Student: The target is a DUF4194 domain-containing protein from Cytophagales: MNNIPKQTPEIFAILSRGNFISSNGSKGKLFDVIGYEGNYELLKQFFSHTGYTLESGHNYYYFSQQEEANLVIEKKLEQFAYYIDVMDFFSSMDLKPTVGTRYRITQIAEECFSNERLKQKIYALSRKEKMVDKVAEIANDLAQAGFFEQEDEDTYKVMDAIHYLEQVISLITIEEDGEQQNP

The starting binder is: SRIERLIEYVLRRAIRLEFGLPEEKVEKLTEKAMKEASEENPDIKDFVEKYGEPGALKEEVEKIEKAAKKGKVKSGEAVILFLVLILRLR

A model of the two together, with the target as the first chain:
Amino acid sequence: MNNIPKQTPEIFAILSRGNFISSNGSKGKLFDVIGYEGNYELLKQFFSHTGYTLESGHNYYYFSQQEEANLVIEKKLEQFAYYIDVMDFFSSMDLKPTVGTRYRITQIAEECFSNERLKQKIYALSRKEKMVDKVAEIANDLAQAGFFEQEDEDTYKVMDAIHYLEQVISLITIEEDGEQQNP
Amino acid sequence: SRIERLIEYVLRRAIRLEFGLPEEKVEKLTEKAMKEASEENPDIKDFVEKYGEPGALKEEVEKIEKAAKKGKVKSGEAVILFLVLILRLR
């Protein structure tokens, strides 16, 4: 007899759509359910029958696919390149994109007008006509991916799932200390 | 190929973001990492060419994932895991 949590259908509905369940977001209660005493292992085993693997990161959960469907590798690489470029934009601002940081679209747009470097970066990211619309587009794209969460019309919060992007980037640990060879 | 250029592009952007280095250094580090990936894991080239086959490189990827959790991966192995994480994300 399985003691799978009652919330399993809701958890599946979120994760199977490619979203994250972060501890610092509107789904924090679901995060707590997944992390409760043995539930992670039970859910991981249960979801393995659906073609997904339940994965955990630092304060977030997500699905990975067990087998590759006929996905175009180029599309996934292009999408991830976009996420890196958007993160490069936010990392170039004075207010850094750490977990819990809140960004206001109108404030970012003002900063872009006074900072030529930021302006050039966002011009490369969005073809929208107005600066506020460019900023809203890239912030919303991160929110649809689960890396941000929109709290109102102007405000986006950085979610714990941002660590997934940081984890992937930080895996590129290139030994640069010159003469230090392969360990 | 276009896929190889995309992999290199993504890797270059990630290195710049992680280290904040001048473009010349970023390009050199990216070239080194791509070279190491091809030399240490000949299957990365086959992986890119044979994308879509279920379970391709599974055993090698599992080894790298275990090493990565211990913080002990080389640049070439990092590229392999980097690709796996991108490709496995729904």

Tutor: All structures and binding effects here are predicted by computation rather than measured.

Student: The first trial changes binder A to I at position 14 and I to V at position 15. In helix 1, the originals touch target I169 and I172, respectively. What happens?

Tutor: The modelled interface deteriorates, so the starting design remains the baseline. No reliable bound arrangement emerges, leaving no contacts to explain why.

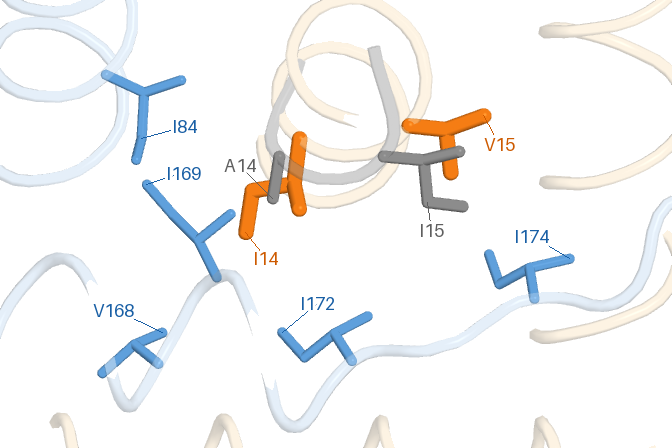
A to I at position 14 and I to V at position 15, with old side chains gray, new ones orange, and target residues, including I169 and I172, blue. Only one of the repeated predictions is pictured each time, with dashes for its possible hydrogen bonds; a bond that most other predictions lack is treated as absent in the text.

Student: What about L to F at position 17 and L to K at position 85? Binder L17 rests against target I84, M87 and D88. In helix 5, binder L85 touches target V168, and its backbone hydrogen-bonds to Y164.

Tutor: The modelled interface improves greatly, and both mutations enter the baseline. Each position keeps its partners, while the phenylalanine adds target I169 and the lysine adds L171. The ring may fill that largely nonpolar patch better, though neither mutation is tested alone.

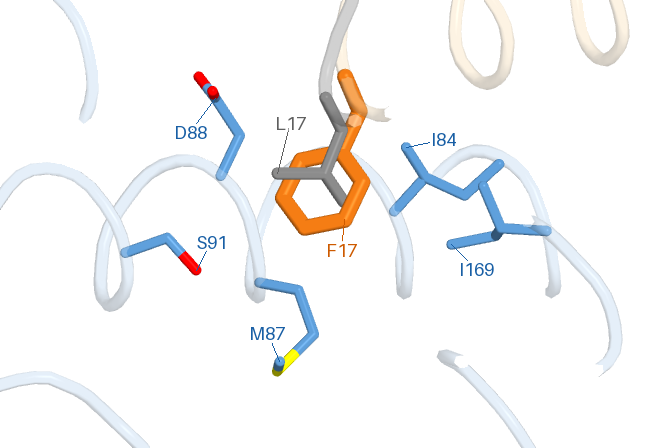
L to F at position 17, beside target I84, M87, D88 and I169.

Student: Next come P to K at position 54, in a loop touching target E67, and I to L at position 86, against target K76 and F80.

Tutor: This pair makes the modelled interface deteriorate sharply. The binder cannot be placed with confidence, so the cause is unclear.

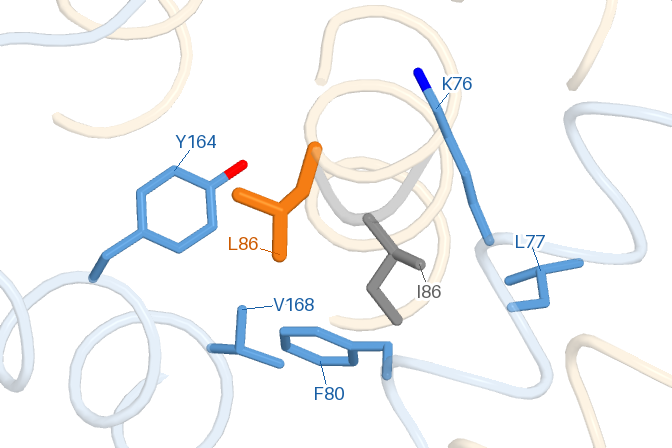
I to L at position 86, near target K76 and F80.

Student: And V to M at position 10, with L to M at position 83? The valine sits against target F80 and A81, while the leucine only grazes L77.

Tutor: There is a large deterioration, with no dependable model of the complex. A long methionine might crowd the space that valine fits, but that is conjecture.

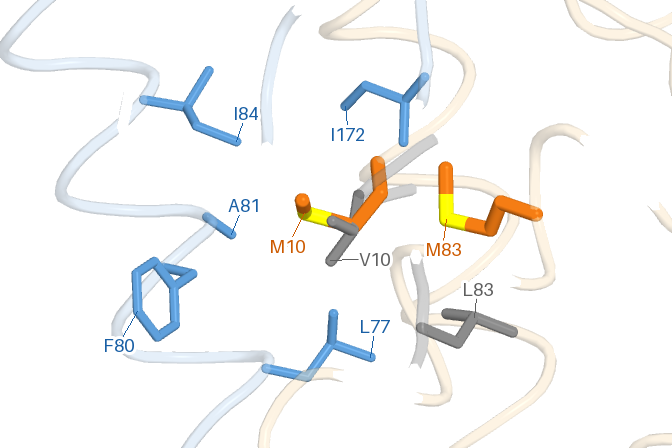
V to M at position 10 and L to M at position 83, near target L77, F80 and A81.

Student: How about L to M at position 6 and L to K at position 89? Binder L6 touches target E74, L77 and E78. Binder L89, in the tail, nestles among target F20, Y62 and Y164, its backbone bonded to K76.

Tutor: Again the modelled interface deteriorates severely, and the binder's placement is uncertain. A charge among aromatic rings could be costly, although the methionine may contribute.

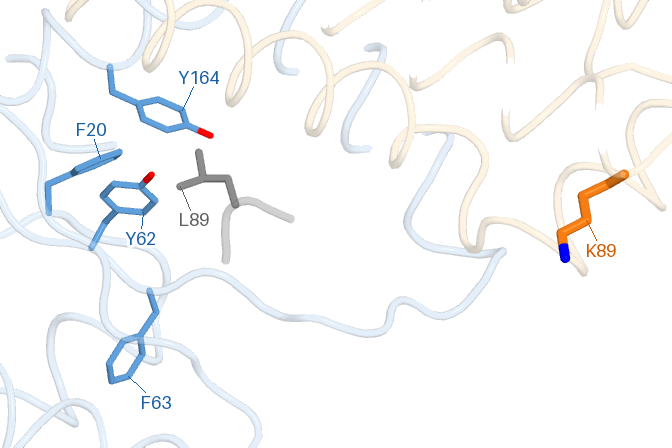
L to K at position 89, overlaid on the earlier design's pose beside target F20, Y62 and Y164.

Student: What follows from E to K at position 18 and F to Y at position 19? In helix 1, the glutamate touches target I169 and the phenylalanine brushes I172.

Tutor: The modelled interface improves, making this the baseline. The lysine keeps target I169 and hydrogen-bonds to the backbone of S170 and I172, while the tyrosine bonds to that of I172 and I174. Both supply donors the old side chains lack, which probably suits this exposed backbone.

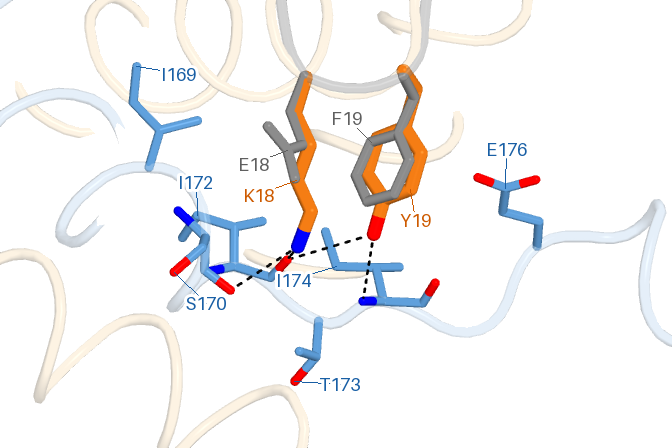
E to K at position 18 and F to Y at position 19, along target S170, I172 and I174.

Student: Now A to Y at position 14 and L to T at position 89? The alanine skims target I84 and I169, and the leucine lies in the target's aromatic cluster.

Tutor: The modelled interface deteriorates markedly. The tyrosine bonds to target I169's backbone and the threonine to Y164, but position 89 loses target F20, and binder K18 loses its backbone partners. The new bonds apparently fail to repay those losses.

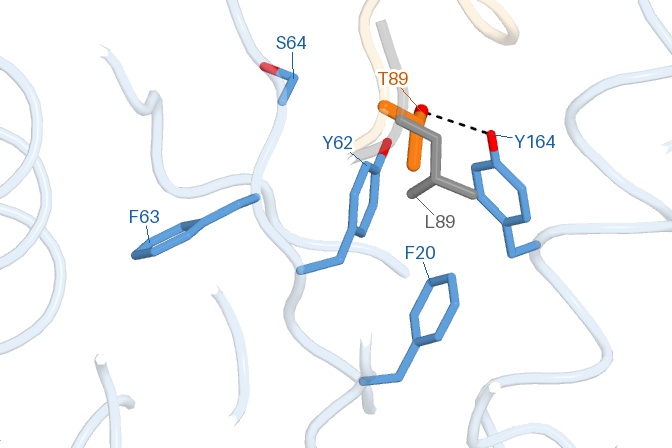
L to T at position 89, among target F20, Y62 and Y164.

Student: Then E to K at position 49, in helix 3 and scarcely reaching target N70, with P to K at position 54, against target E67?

Tutor: The result is an improvement, and the baseline takes both. Binder K49 has no lasting target contact, while K54 still touches target E67. Added positive charge may suit this acidic neighborhood, though no salt bridge appears. It also suggests that leucine at position 86 is the liability in the earlier pairing.

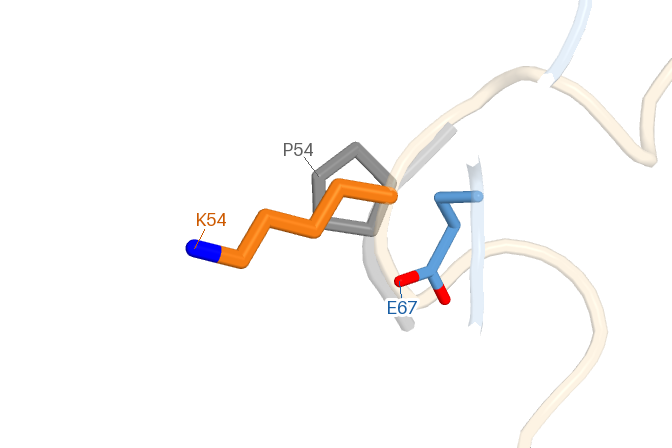
P to K at position 54, beside target E67.

Student: What of A to N at position 78 and R to Y at position 88, both in helix 5? The alanine lightly touches target L171, I172 and T173. The arginine lies along target Q65 and Q66, pairing backbones with Q65.

Tutor: The modelled interface deteriorates. The asparagine gains a bond to target T173's backbone, and the tyrosine keeps the backbone pairing but loses the packing on both glutamines, which may matter more.

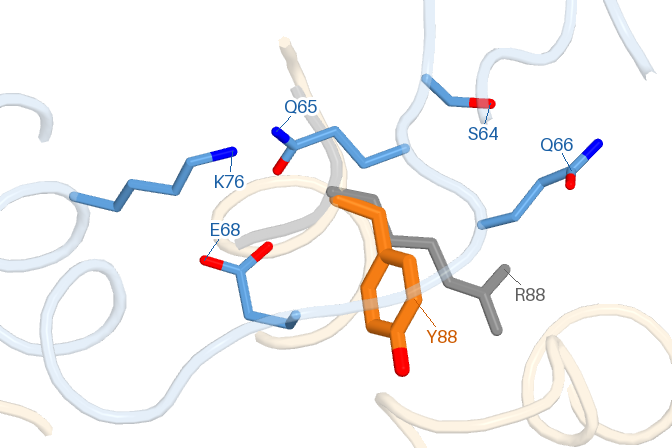
R to Y at position 88, near target Q65 and Q66.

Student: Consider L to D at position 87, which covers target I73, K76 and L77, and L to Y at position 89, in the aromatic cluster.

Tutor: A steep deterioration follows. The aspartate stops packing against target K76 and L77 and approaches E68, while the tyrosine trades target Y62 for F80. Lost nonpolar contact and charge repulsion are plausible causes.

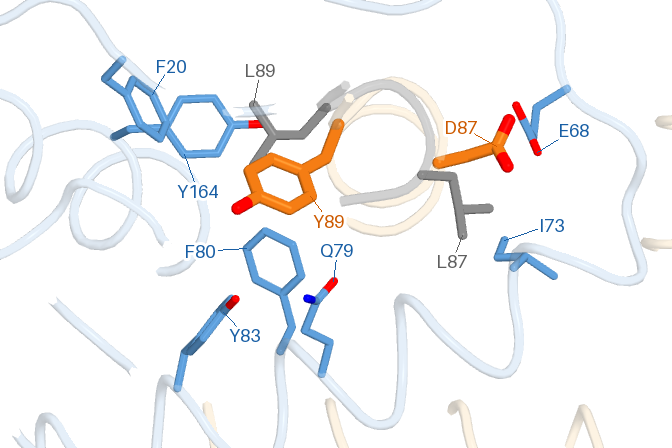
L to D at position 87 and L to Y at position 89, near target F20, E68, I73 and F80.

Student: And L to I at position 21, in a loop grazing target E176, with L to K at position 89, amid those same rings?

Tutor: Here the modelled interface deteriorates. The isoleucine makes no stable contact. The lysine keeps the aromatic partners and bonds to target G18's backbone, but perhaps burying its charge costs more than that returns.

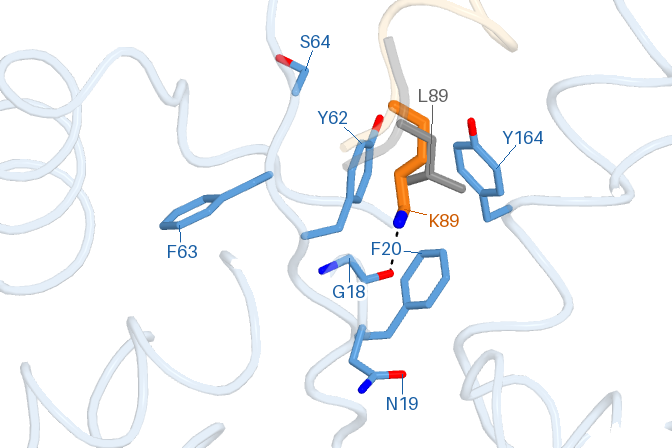
L to K at position 89, with target G18, F20, Y62 and Y164.

Student: What about E to D at position 53, a loop residue without a steady partner, and I to Q at position 86, against target F80?

Tutor: The modelled interface deteriorates greatly. The aspartate stays unengaged, and the glutamine touches target F80 and V168. An amide probably suits that oily surface poorly.

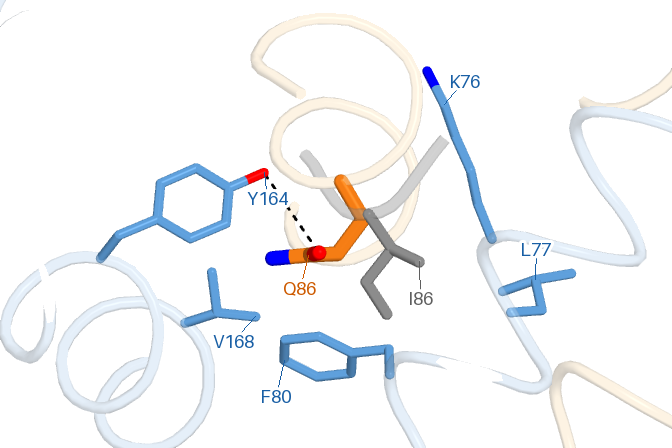
I to Q at position 86, beside target F80 and V168.

Student: How do K to R at position 85 and L to V at position 87 fare? The lysine contacts target Y164 and V168, and the leucine I73, K76 and L77.

Tutor: They bring a deterioration. The arginine preserves the lysine's contacts, but the valine packs only against target I73, so it seems too short for this patch.

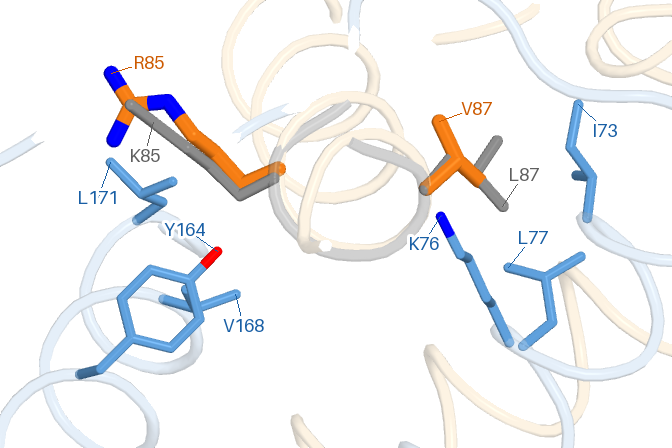
K to R at position 85 and L to V at position 87, near target I73, L77 and V168.

Student: And F to Y at position 17, with R to K at position 88? The ring meets target I84, M87, D88, S91 and I169, and the arginine Q65 and Q66.

Tutor: The modelled interface deteriorates sharply. The tyrosine keeps its neighbors and hydrogen-bonds to target S91, whereas the lysine shifts to S64. Losing the packing and backbone pairing at target Q65 may be responsible.

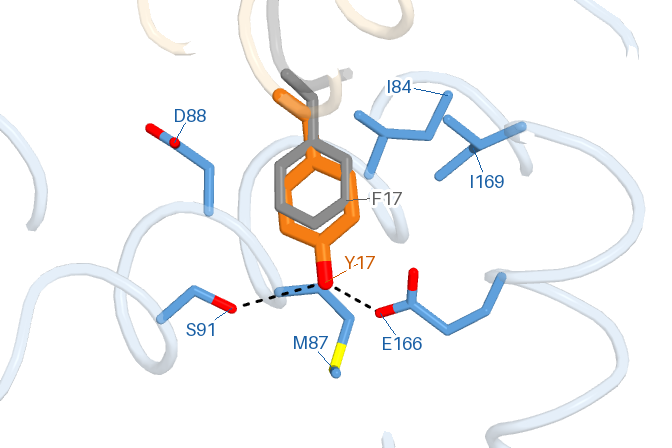
F to Y at position 17, beside target M87, D88 and S91.

Student: What about S to N at position 75 and L to K at position 81? In helix 5, the serine just reaches target T173 and the leucine rests on L171.

Tutor: The deterioration is large. The asparagine touches target I174 and bonds to E175's backbone, and the lysine retains L171, so the contacts do not explain it.

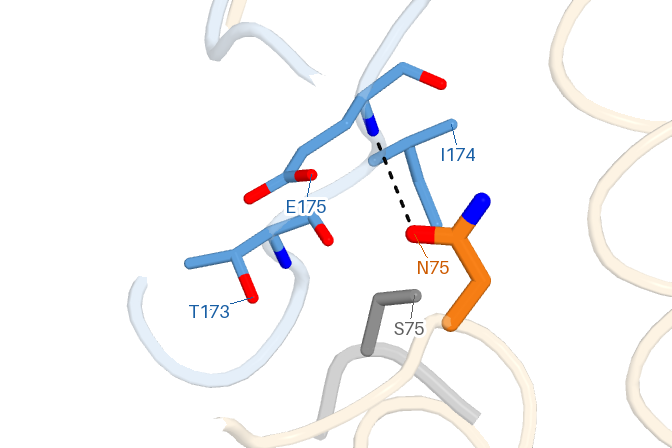
S to N at position 75, near target T173, I174 and E175.

Student: Which design comes out best?

Tutor: The baseline carrying F17, K18, Y19, K49, K54 and K85, whose modelled interface improves greatly on the start: SRIERLIEYVLRRAIRFKYGLPEEKVEKLTEKAMKEASEENPDIKDFVKKYGEKGALKEEVEKIEKAAKKGKVKSGEAVILFLVKILRLR

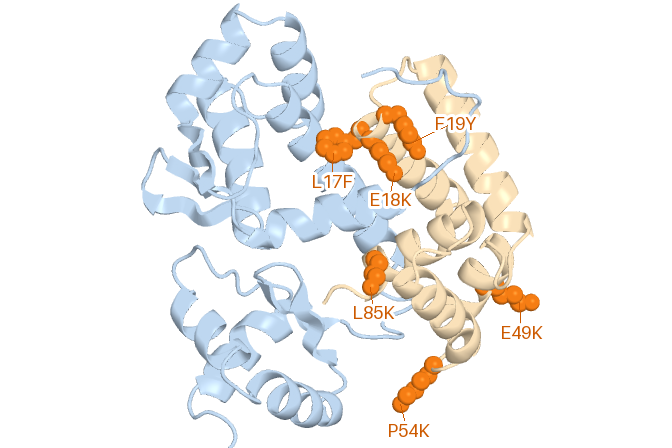
The final complex, with the target pale blue, the binder pale orange and mutated side chains as orange spheres.

Student: What does this target want from a binder?

Tutor: The predictions favor nonpolar binder residues L6, V10 and F17 along the target helix spanning L77 to M87, flanked by binder R2, R13 and R16 pairing with its acidic residues. They favor donors at binder positions 18 and 19 for the target backbone around I172, and lysines at 49, 54 and 85, though all these gains come from paired mutations.

At the binder's far end, they favor keeping I86 on target F80, L87 across target I73 and L77, R88 along target Q65, and L89 among target F20, Y62 and Y164. They disfavor polar, charged or reshaped replacements at binder positions 86, 87 and 89, and giving up close packing for an extra hydrogen bond.